# Fitting a helical minibinder to a bacterial acetyltransferase

An arginine stands out from one strand of the target, paired with three acidic side chains of the starting binder. It belongs to [ribosomal protein bS18]-alanine N-acetyltransferase from Eubacterium. The binder is an 81-residue miniprotein that meets this enzyme with two helices.

Target sequence: MVKIEKMSEKHIAQVAEIEESIFSVPWSQKAFKDSLELDNTAFYVAIEEEGVIGYCGVYKVMNSADITNVAVKKDKRKKGVAKQLLKEAIKDAKSEQIKEIMLEVRESNEAAIFLYKKIGFQSITKRKKYYKHPVEDAIIMLLKI

Starting binder: MSREERRERRRREALEKFREEFSEEAEEMIEDLEDFLEEIEEAGGDPEKVAELVDQMEAVILYLYRKLVYAMEIFIFRIKR

Modelled complex:
Amino acid sequence: MVKIEKMSEKHIAQVAEIEESIFSVPWSQKAFKDSLELDNTAFYVAIEEEGVIGYCGVYKVMNSADITNVAVKKDKRKKGVAKQLLKEAIKDAKSEQIKEIMLEVRESNEAAIFLYKKIGFQSITKRKKYYKHPVEDAIIMLLKI
Amino acid sequence: MSREERRERRRREALEKFREEFSEEAEEMIEDLEDFLEEIEEAGGDPEKVAELVDQMEAVILYLYRKLVYAMEIFIFRIKR
């Protein structure tokens, strides 16, 4: 059974470990800690049997937001964890009067793009060579809420 | 190294990182917006297509603005510690 809760300092080490295993230019523990201290961020963790198995972040300015880091442990994928994280983030964003949410995703990440489209995100542009190691374009997706 | 010297060093490092990140993002933003302008030009006189592209461009501008604001907020947070 997976529980979604707010990220706190006690989760950062596990979150950073997952981040390093998934992203080519990962956030550091310090970057997560610094971001948690801002007033306009919200971070969520997915917990299974007291371990962090996924997380996402939201950065808000005025009436719009970005989904920042979205990740699920490789062996915990295909169980709806990312969907649960995103639905919680979107629910909170709506309650805070956010009207638009944006995200970036590797063009080759077909599973994530499919999930985002099911949630209601639409592809609107690309950022060329946005990702490194390997170099890859990012698809920029928009959700109006 | 004294506490004051460590704090001053952290501020210099934060400023250098901010300069790099902000400059790189700003240069990439220009390229992104130029791509939209090319698409608008390719749409010719089709007013519905142009309106759609402008709406998307506005959303992307707000997105790019948030990227810069984040860099500024993190920089300010770091120099105040």

Every structure here, and every gain, loss or tie, is computed rather than measured. Each variant is built on and compared with the template, meaning the best design so far. Target residues are always labelled as such, and all others are the binder's.

## Leu62→Arg

Suppose someone swaps in Leu62→Arg. Is that an upgrade for predicted binding?

Prediction: Yes, an upgrade. On helix 2, leucine only grazes target Glu100, whereas arginine forms a salt bridge with it. The new charge pair probably explains the gain, which comes even though Arg66 loses a hydrogen bond to target Ser64. This variant becomes the template.

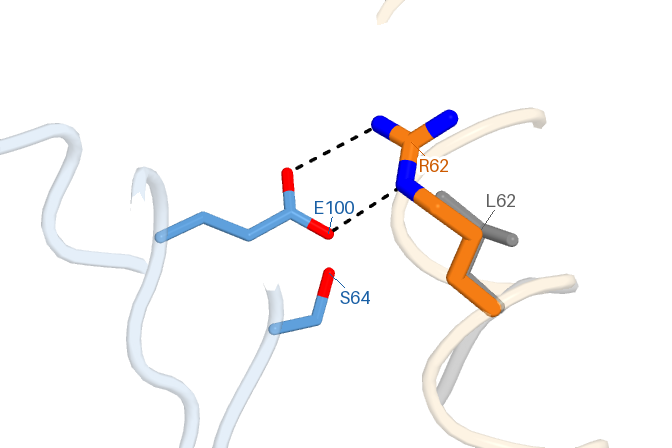
Leu62→Arg near target Ser64 and Glu100, with the old side chain gray, the new one orange and target residues blue. Here and below, any dashes link polar atoms that lie close in one sampled model; some don't hold up in repeat predictions, and the text doesn't count them.

## Arg66→His

If Arg66→His is made, is binding expected to suffer?

Prediction: Yes, it suffers. From helix 2, Arg66 lies against target Tyr59, Val61, Ser64, Ala65 and Asp66, forming a salt bridge with the last. Histidine trades that bridge for a hydrogen bond and no longer reaches target Tyr59 or Ala65. Shorter and mostly uncharged, it seems a poor stand-in.

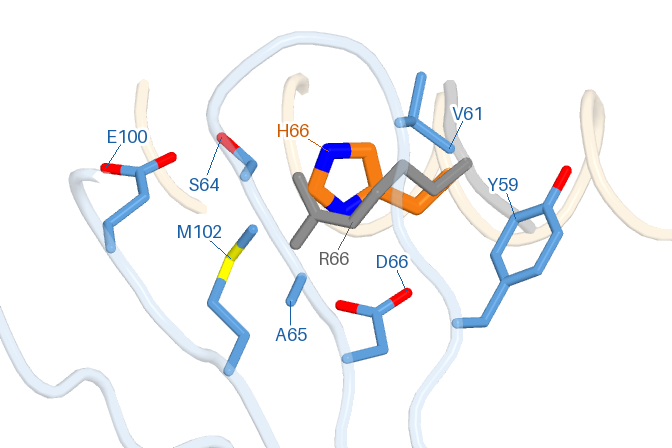
Arg66→His among target Tyr59, Val61, Ser64, Ala65 and Asp66.

## Arg66→His + Arg78→Lys

With Arg66→His + Arg78→Lys, is modelled binding tightened or loosened?

Prediction: Loosened, by the look of it. Histidine again gives up the salt bridge to target Asp66. Near the end of helix 2, Arg78 pairs with target Asp34, but lysine finds no stable partner despite having the same charge. A new bridge from Arg81 to target Glu37 apparently cannot make up the difference.

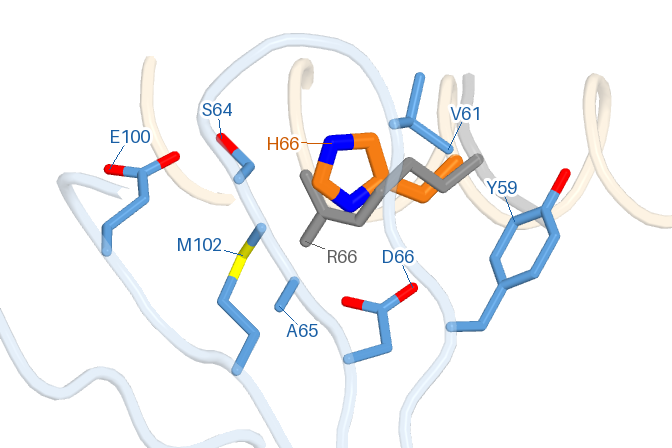
Arg66→His beside target Val61, Ser64, Asp66 and Met102.

## Glu28→Ala + Tyr63→Thr

Before Glu28→Ala + Tyr63→Thr goes on the order sheet, is it predicted to hurt binding?

Prediction: Yes, badly. Alanine removes a salt bridge between helix 1 and target Arg127. On helix 2, Tyr63 rests against target Asp66, Met102, Glu104, Arg127 and Ile140, and hydrogen-bonds to that glutamate. Of these, the small threonine touches only target Glu104. Losing the broad ring is a plausible main cause, though the pair leaves the blame undivided.

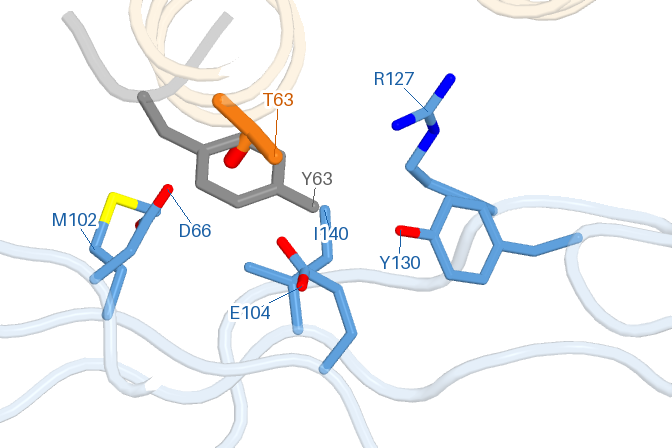
Tyr63→Thr facing target Met102, Glu104, Arg127 and Ile140.

## Arg66→Phe + Phe77→Arg

Would swapping in Arg66→Phe + Phe77→Arg upgrade computed binding?

Prediction: No, it is a large downgrade. In the template, Arg66 pairs with target Asp66, while Phe77, late in helix 2, leans on target Asp34 and Glu37. The variant cannot be placed reliably on the target, so its contacts are unknown. Phenylalanine's inability to form a salt bridge may contribute.

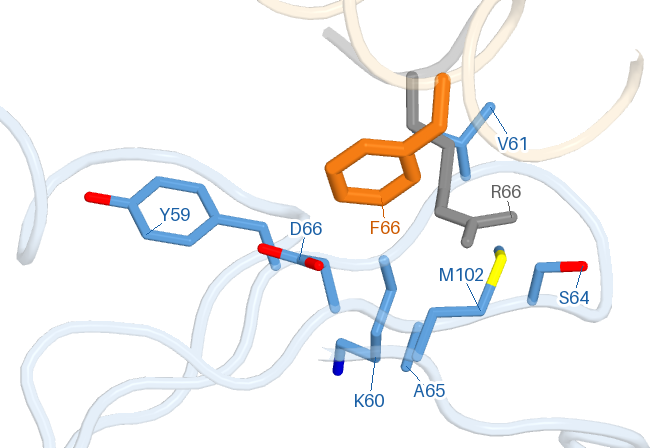
Arg66→Phe with target Tyr59, Val61, Ser64 and Asp66.

## Arg62→Met

Does predicted binding suffer if Arg62→Met is made?

Prediction: Yes, it does. Methionine is long and flexible but neutral, and the salt bridge to target Glu100 disappears with no lasting contact in its place. Arg66 regains its hydrogen bond to target Ser64, so this mirrors the leucine comparison and suggests that length alone is not enough.

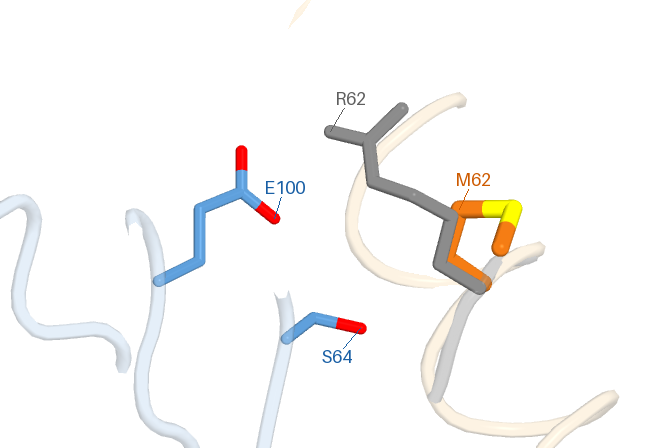
Arg62→Met near target Ser64 and Glu100.

## Arg62→Tyr + Phe77→Tyr

Does Arg62→Tyr + Phe77→Tyr tighten or loosen modelled binding?

Prediction: It appears to loosen it. Tyr62 hydrogen-bonds to target Glu100 and also touches target Met102, but the charge pair is gone. Tyr77 sits against target Leu38 instead of target Asp34 and Glu37. The loss fits a preference for positive charge at position 62, though either substitution could contribute.

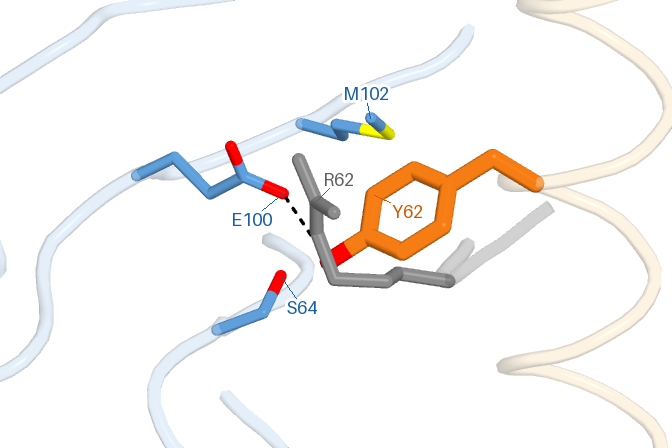
Arg62→Tyr beside target Ser64, Glu100 and Met102.

## Lys67→Arg + Phe77→Tyr

Before ordering Lys67→Arg + Phe77→Tyr, should we expect it to hurt binding?

Prediction: No, it is essentially neutral. On helix 2, Arg67 preserves lysine's salt bridge to target Glu104. It adds a hydrogen bond to target Tyr130 but also approaches the positive target Arg127, and those effects may cancel. Tyr77 here keeps phenylalanine's contacts with target Asp34 and Glu37. The template stays as it is.

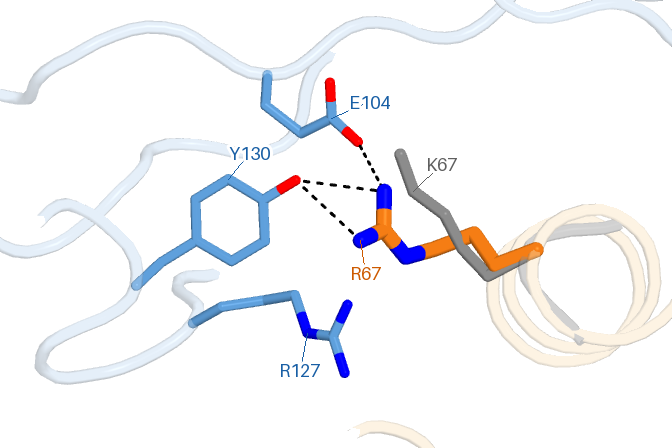
Lys67→Arg among target Glu104, Arg127 and Tyr130.

## Arg62→Asp

Suppose Arg62→Asp goes in. Is predicted binding upgraded?

Prediction: No, downgraded. Aspartate puts a negative charge next to target Glu100, where arginine offers a positive one. Turning attraction into repulsion is the likely reason.

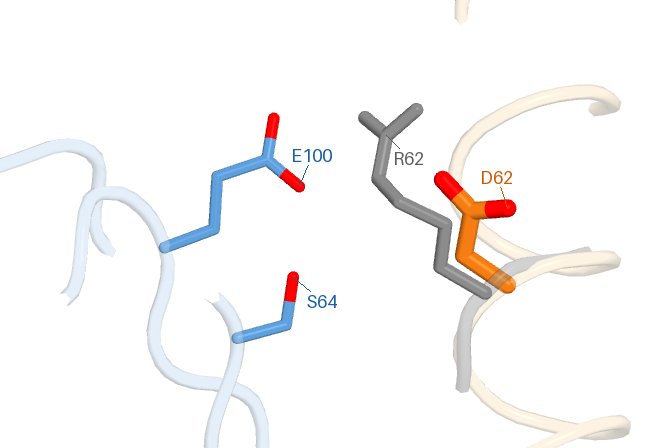
Arg62→Asp near target Ser64 and Glu100.

## Lys67→Phe

If Lys67→Phe is made, does computed binding suffer?

Prediction: Yes, severely. Lys67 forms a salt bridge with target Glu104, which a bulky, nonpolar ring cannot do. No trustworthy arrangement of the complex emerges, so the new contacts cannot be read. Together with the tolerated arginine variant, this points to a need for positive charge here.

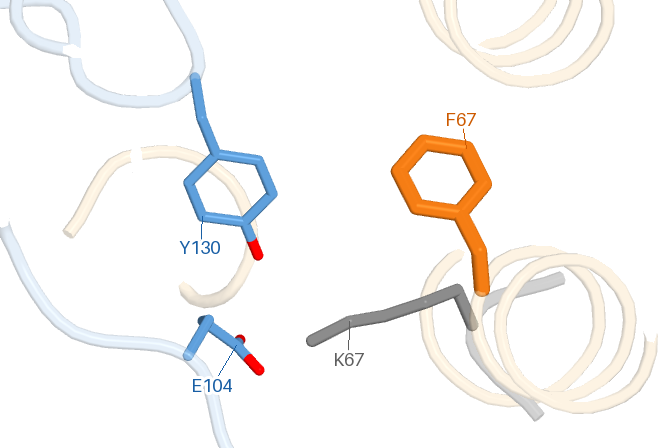
Lys67→Phe with target Glu104 and Tyr130.

## Gln56→Tyr + Val60→Ala

With Gln56→Tyr + Val60→Ala, is binding expected to tighten or loosen?

Prediction: To loosen, and by a lot. Gln56 and Val60 sit one turn apart on helix 2, both against target Ile124. The variant's placement is too uncertain to interpret. Tyrosine might crowd this patch, or alanine might leave a gap, but neither is tested alone.

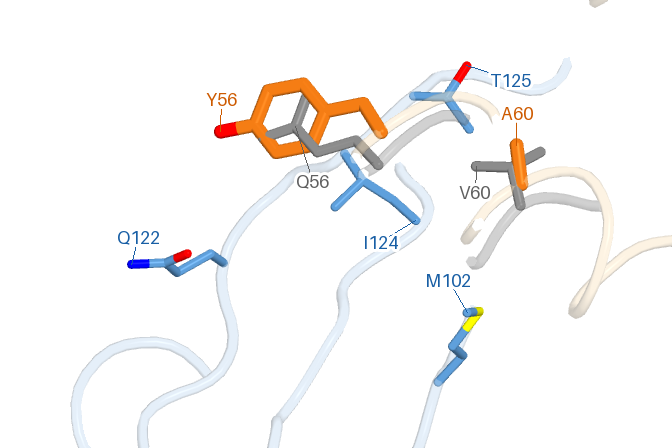
Gln56→Tyr + Val60→Ala near target Gln122, Ile124 and Thr125.

## Glu25→Tyr

Before I put Glu25→Tyr on the order sheet, does it hurt predicted binding?

Prediction: Yes, binding suffers. Glu25, on helix 1, forms a salt bridge with target Arg127, while tyrosine makes no persistent contact. Tyr63 gains a hydrogen bond to the same arginine, but that seems too little to replace the charge pair.

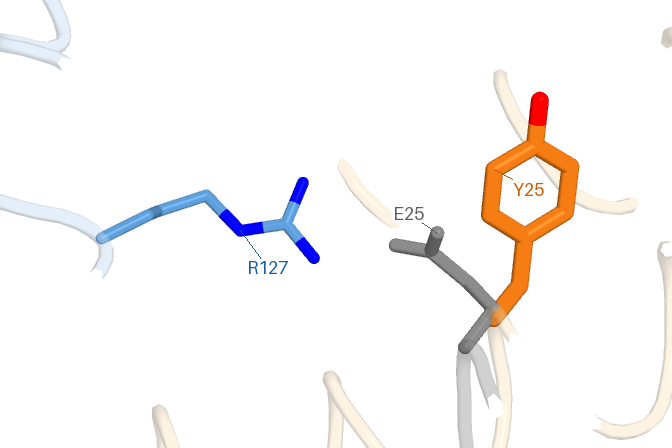
Glu25→Tyr beside target Arg127.

## Leu64→Trp

Suppose someone tries Leu64→Trp. Is that an upgrade for modelled binding?

Prediction: No, a downgrade. Leucine on helix 2 just brushes target Arg127, and tryptophan settles against it. Elsewhere, Arg66 gains a bridge to target Glu100 and Val60 meets target Thr125, while Gln56 leaves target Ile124. These contacts do not clearly explain the loss.

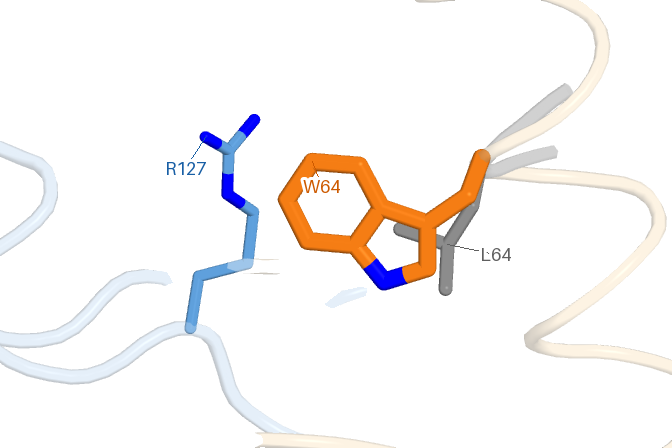
Leu64→Trp beside target Arg127.

## Val69→Lys + Phe77→Leu

If Val69→Lys + Phe77→Leu is made, is binding predicted to suffer?

Prediction: No, it actually improves. Val69, on helix 2, scarcely reaches target Tyr59 and Val61, whereas the longer lysine lies against the latter. Leu77 keeps the contacts with target Asp34 and Glu37. Glu73 also closes in on target Leu38 and Tyr59, and Arg81 pairs with target Glu37. A snugger fit along this stretch may be responsible, though neither substitution can claim it alone. Both join the template.

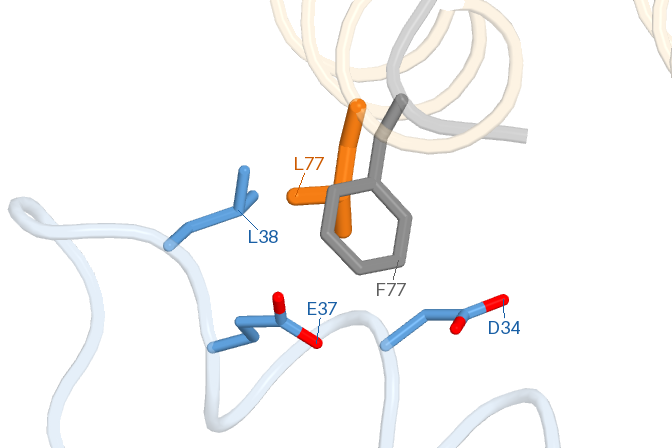
Phe77→Leu near target Asp34, Glu37 and Leu38.

## Glu25→Pro

With Glu25→Pro, is computed binding tightened or loosened?

Prediction: Loosened, it seems. Proline hardly touches target Arg127, and the salt bridge is lost. It may also disturb helix 1, since it lacks a backbone amide hydrogen. Tyrosine falls short here too, however, so the missing charge is the simpler explanation.

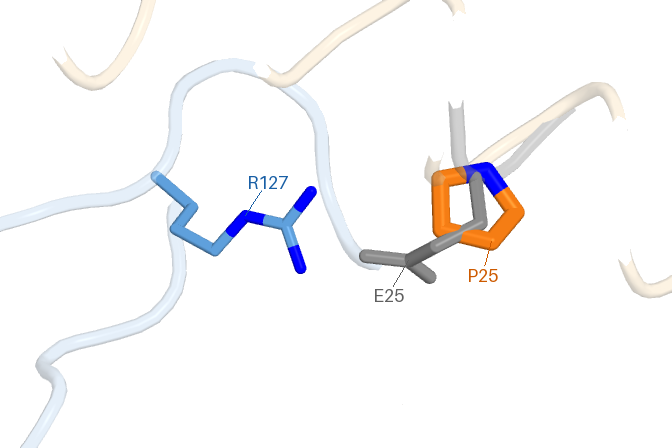
Glu25→Pro beside target Arg127.

## Glu25→Ile + Arg62→Gln

Before Glu25→Ile + Arg62→Gln is ordered, is it expected to hurt binding?

Prediction: Yes, greatly. The salt bridges to target Arg127 and Glu100 both vanish, and neither neutral replacement holds a steady contact. Removing either charge alone is unfavorable in other variants, so the two losses plausibly add up.

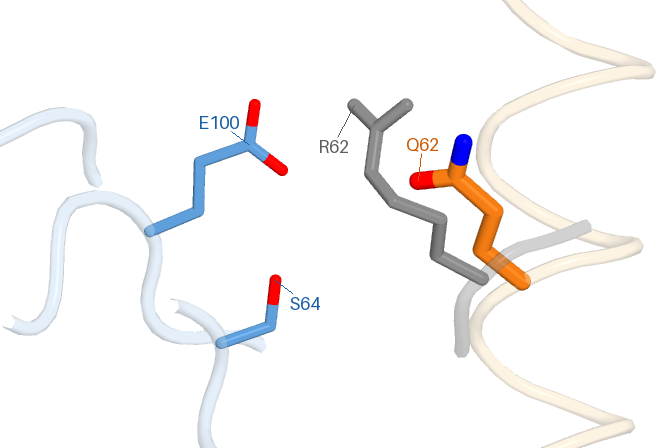
Arg62→Gln near target Ser64 and Glu100.

## Glu28→Ser + Asp32→Val

Suppose we swap in Glu28→Ser + Asp32→Val. Does that upgrade predicted binding?

Prediction: Yes, it does. Both original helix 1 residues form salt bridges with target Arg127. Ser28 offers a hydrogen bond instead, and Val32 only skims target Thr125, Lys126 and Arg127. Asp35 loses its bridge to target Lys128, while Arg66 gains a hydrogen bond to the backbone of target Ala65.

The contacts do not readily explain the gain. Perhaps, with Glu25 already serving that arginine, further acids crowd one another. Both substitutions enter the template.

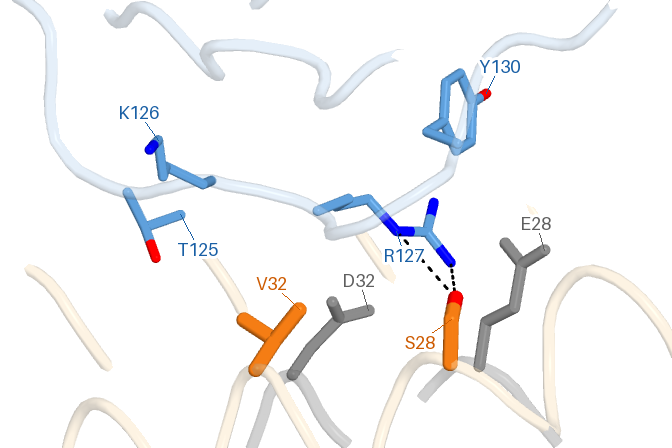
Glu28→Ser + Asp32→Val near target Thr125, Lys126 and Arg127.

## Asp35→Phe + Arg66→Glu

If Asp35→Phe + Arg66→Glu is made, does modelled binding suffer?

Prediction: Yes, heavily. On helix 1, Asp35 has no stable partner in this template, and phenylalanine reaches target Thr125. Glu66 keeps much of arginine's packing and its backbone hydrogen bond, but loses target Asp66, which Lys67 now pairs with. Reversing the charge beside that aspartate is the likelier culprit, although it is not isolated.

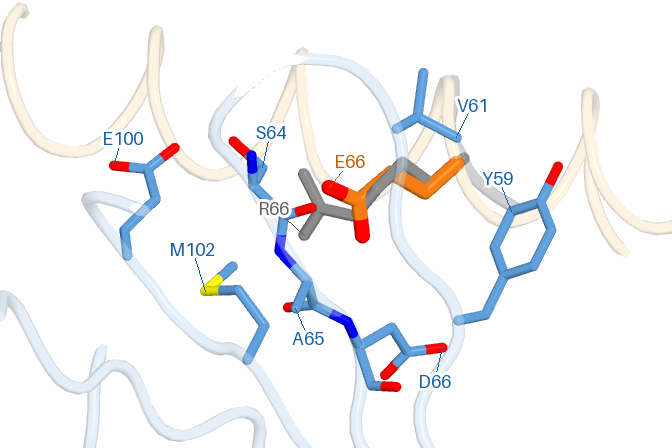
Arg66→Glu among target Tyr59, Val61, Ser64, Ala65 and Asp66.

## Arg62→Val + Leu77→Ala

With Arg62→Val + Leu77→Ala, is predicted binding tightened or loosened?

Prediction: Loosened a great deal. Valine forfeits the bridge to target Glu100 and merely grazes target Ser64. Alanine loses leucine's contacts with target Asp34 and Glu37. Shortening both side chains probably weakens two separate footholds of helix 2.

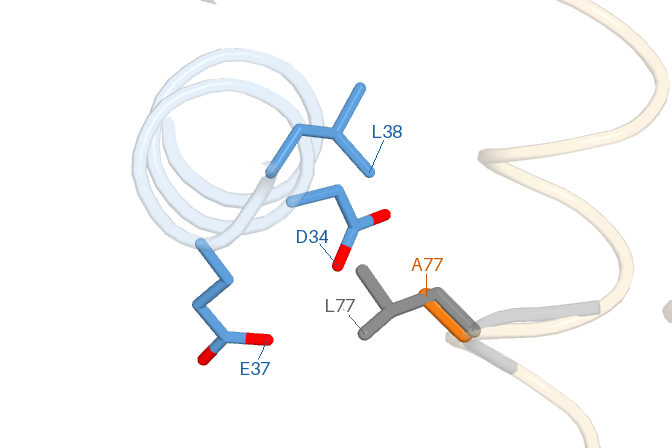
Leu77→Ala near target Asp34, Glu37 and Leu38.

## Leu62→Arg + Val69→Lys + Phe77→Leu + Glu28→Ser + Asp32→Val

The best design of the series carries these five substitutions. It ranks far above the starting binder, and its interface is predicted with confidence.

Final binder: MSREERRERRRREALEKFREEFSEEAESMIEVLEDFLEEIEEAGGDPEKVAELVDQMEAVIRYLYRKLKYAMEIFILRIKR

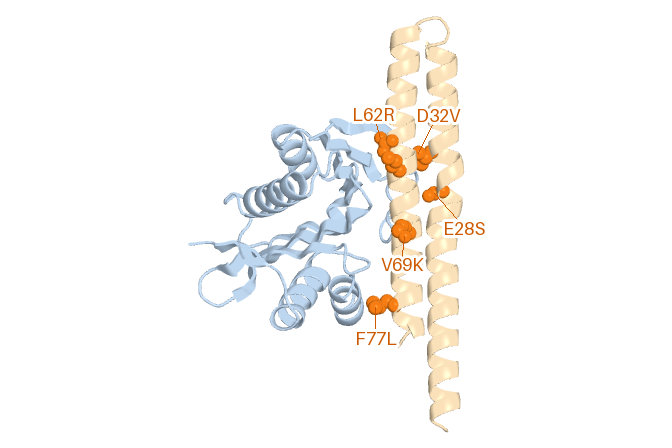
The whole final complex, with the target pale blue, the binder pale orange and side chains that differ from the start as orange spheres.

## What this target wants from a binder

The predictions favor positive charges on helix 2 facing the acidic residues of the target's strands: Arg62 for target Glu100, Arg66 for target Asp66 and Lys67 for target Glu104. Arginine also appears acceptable at position 67. Every variant with a neutral or acidic replacement at one of these positions fares worse.

Around those charges, the favored designs keep Tyr63 spread across the strands and Gln56 and Val60 against target Ile124, though that evidence comes from paired substitutions. Lys69 with Leu77 is preferred to valine with phenylalanine. Tyr70, Glu73 and Ile74 cover the area around target Leu38 but are never varied, and Arg78 and Arg81 meet the acidic target helix.

On helix 1, the predictions favor glutamate at position 25 for target Arg127, with Ser28 and Val32 together in place of two more acids. They discourage tryptophan at position 64, and more generally warn against judging a design by added contacts alone. The better predicted designs keep the key charges matched and the packing around them intact.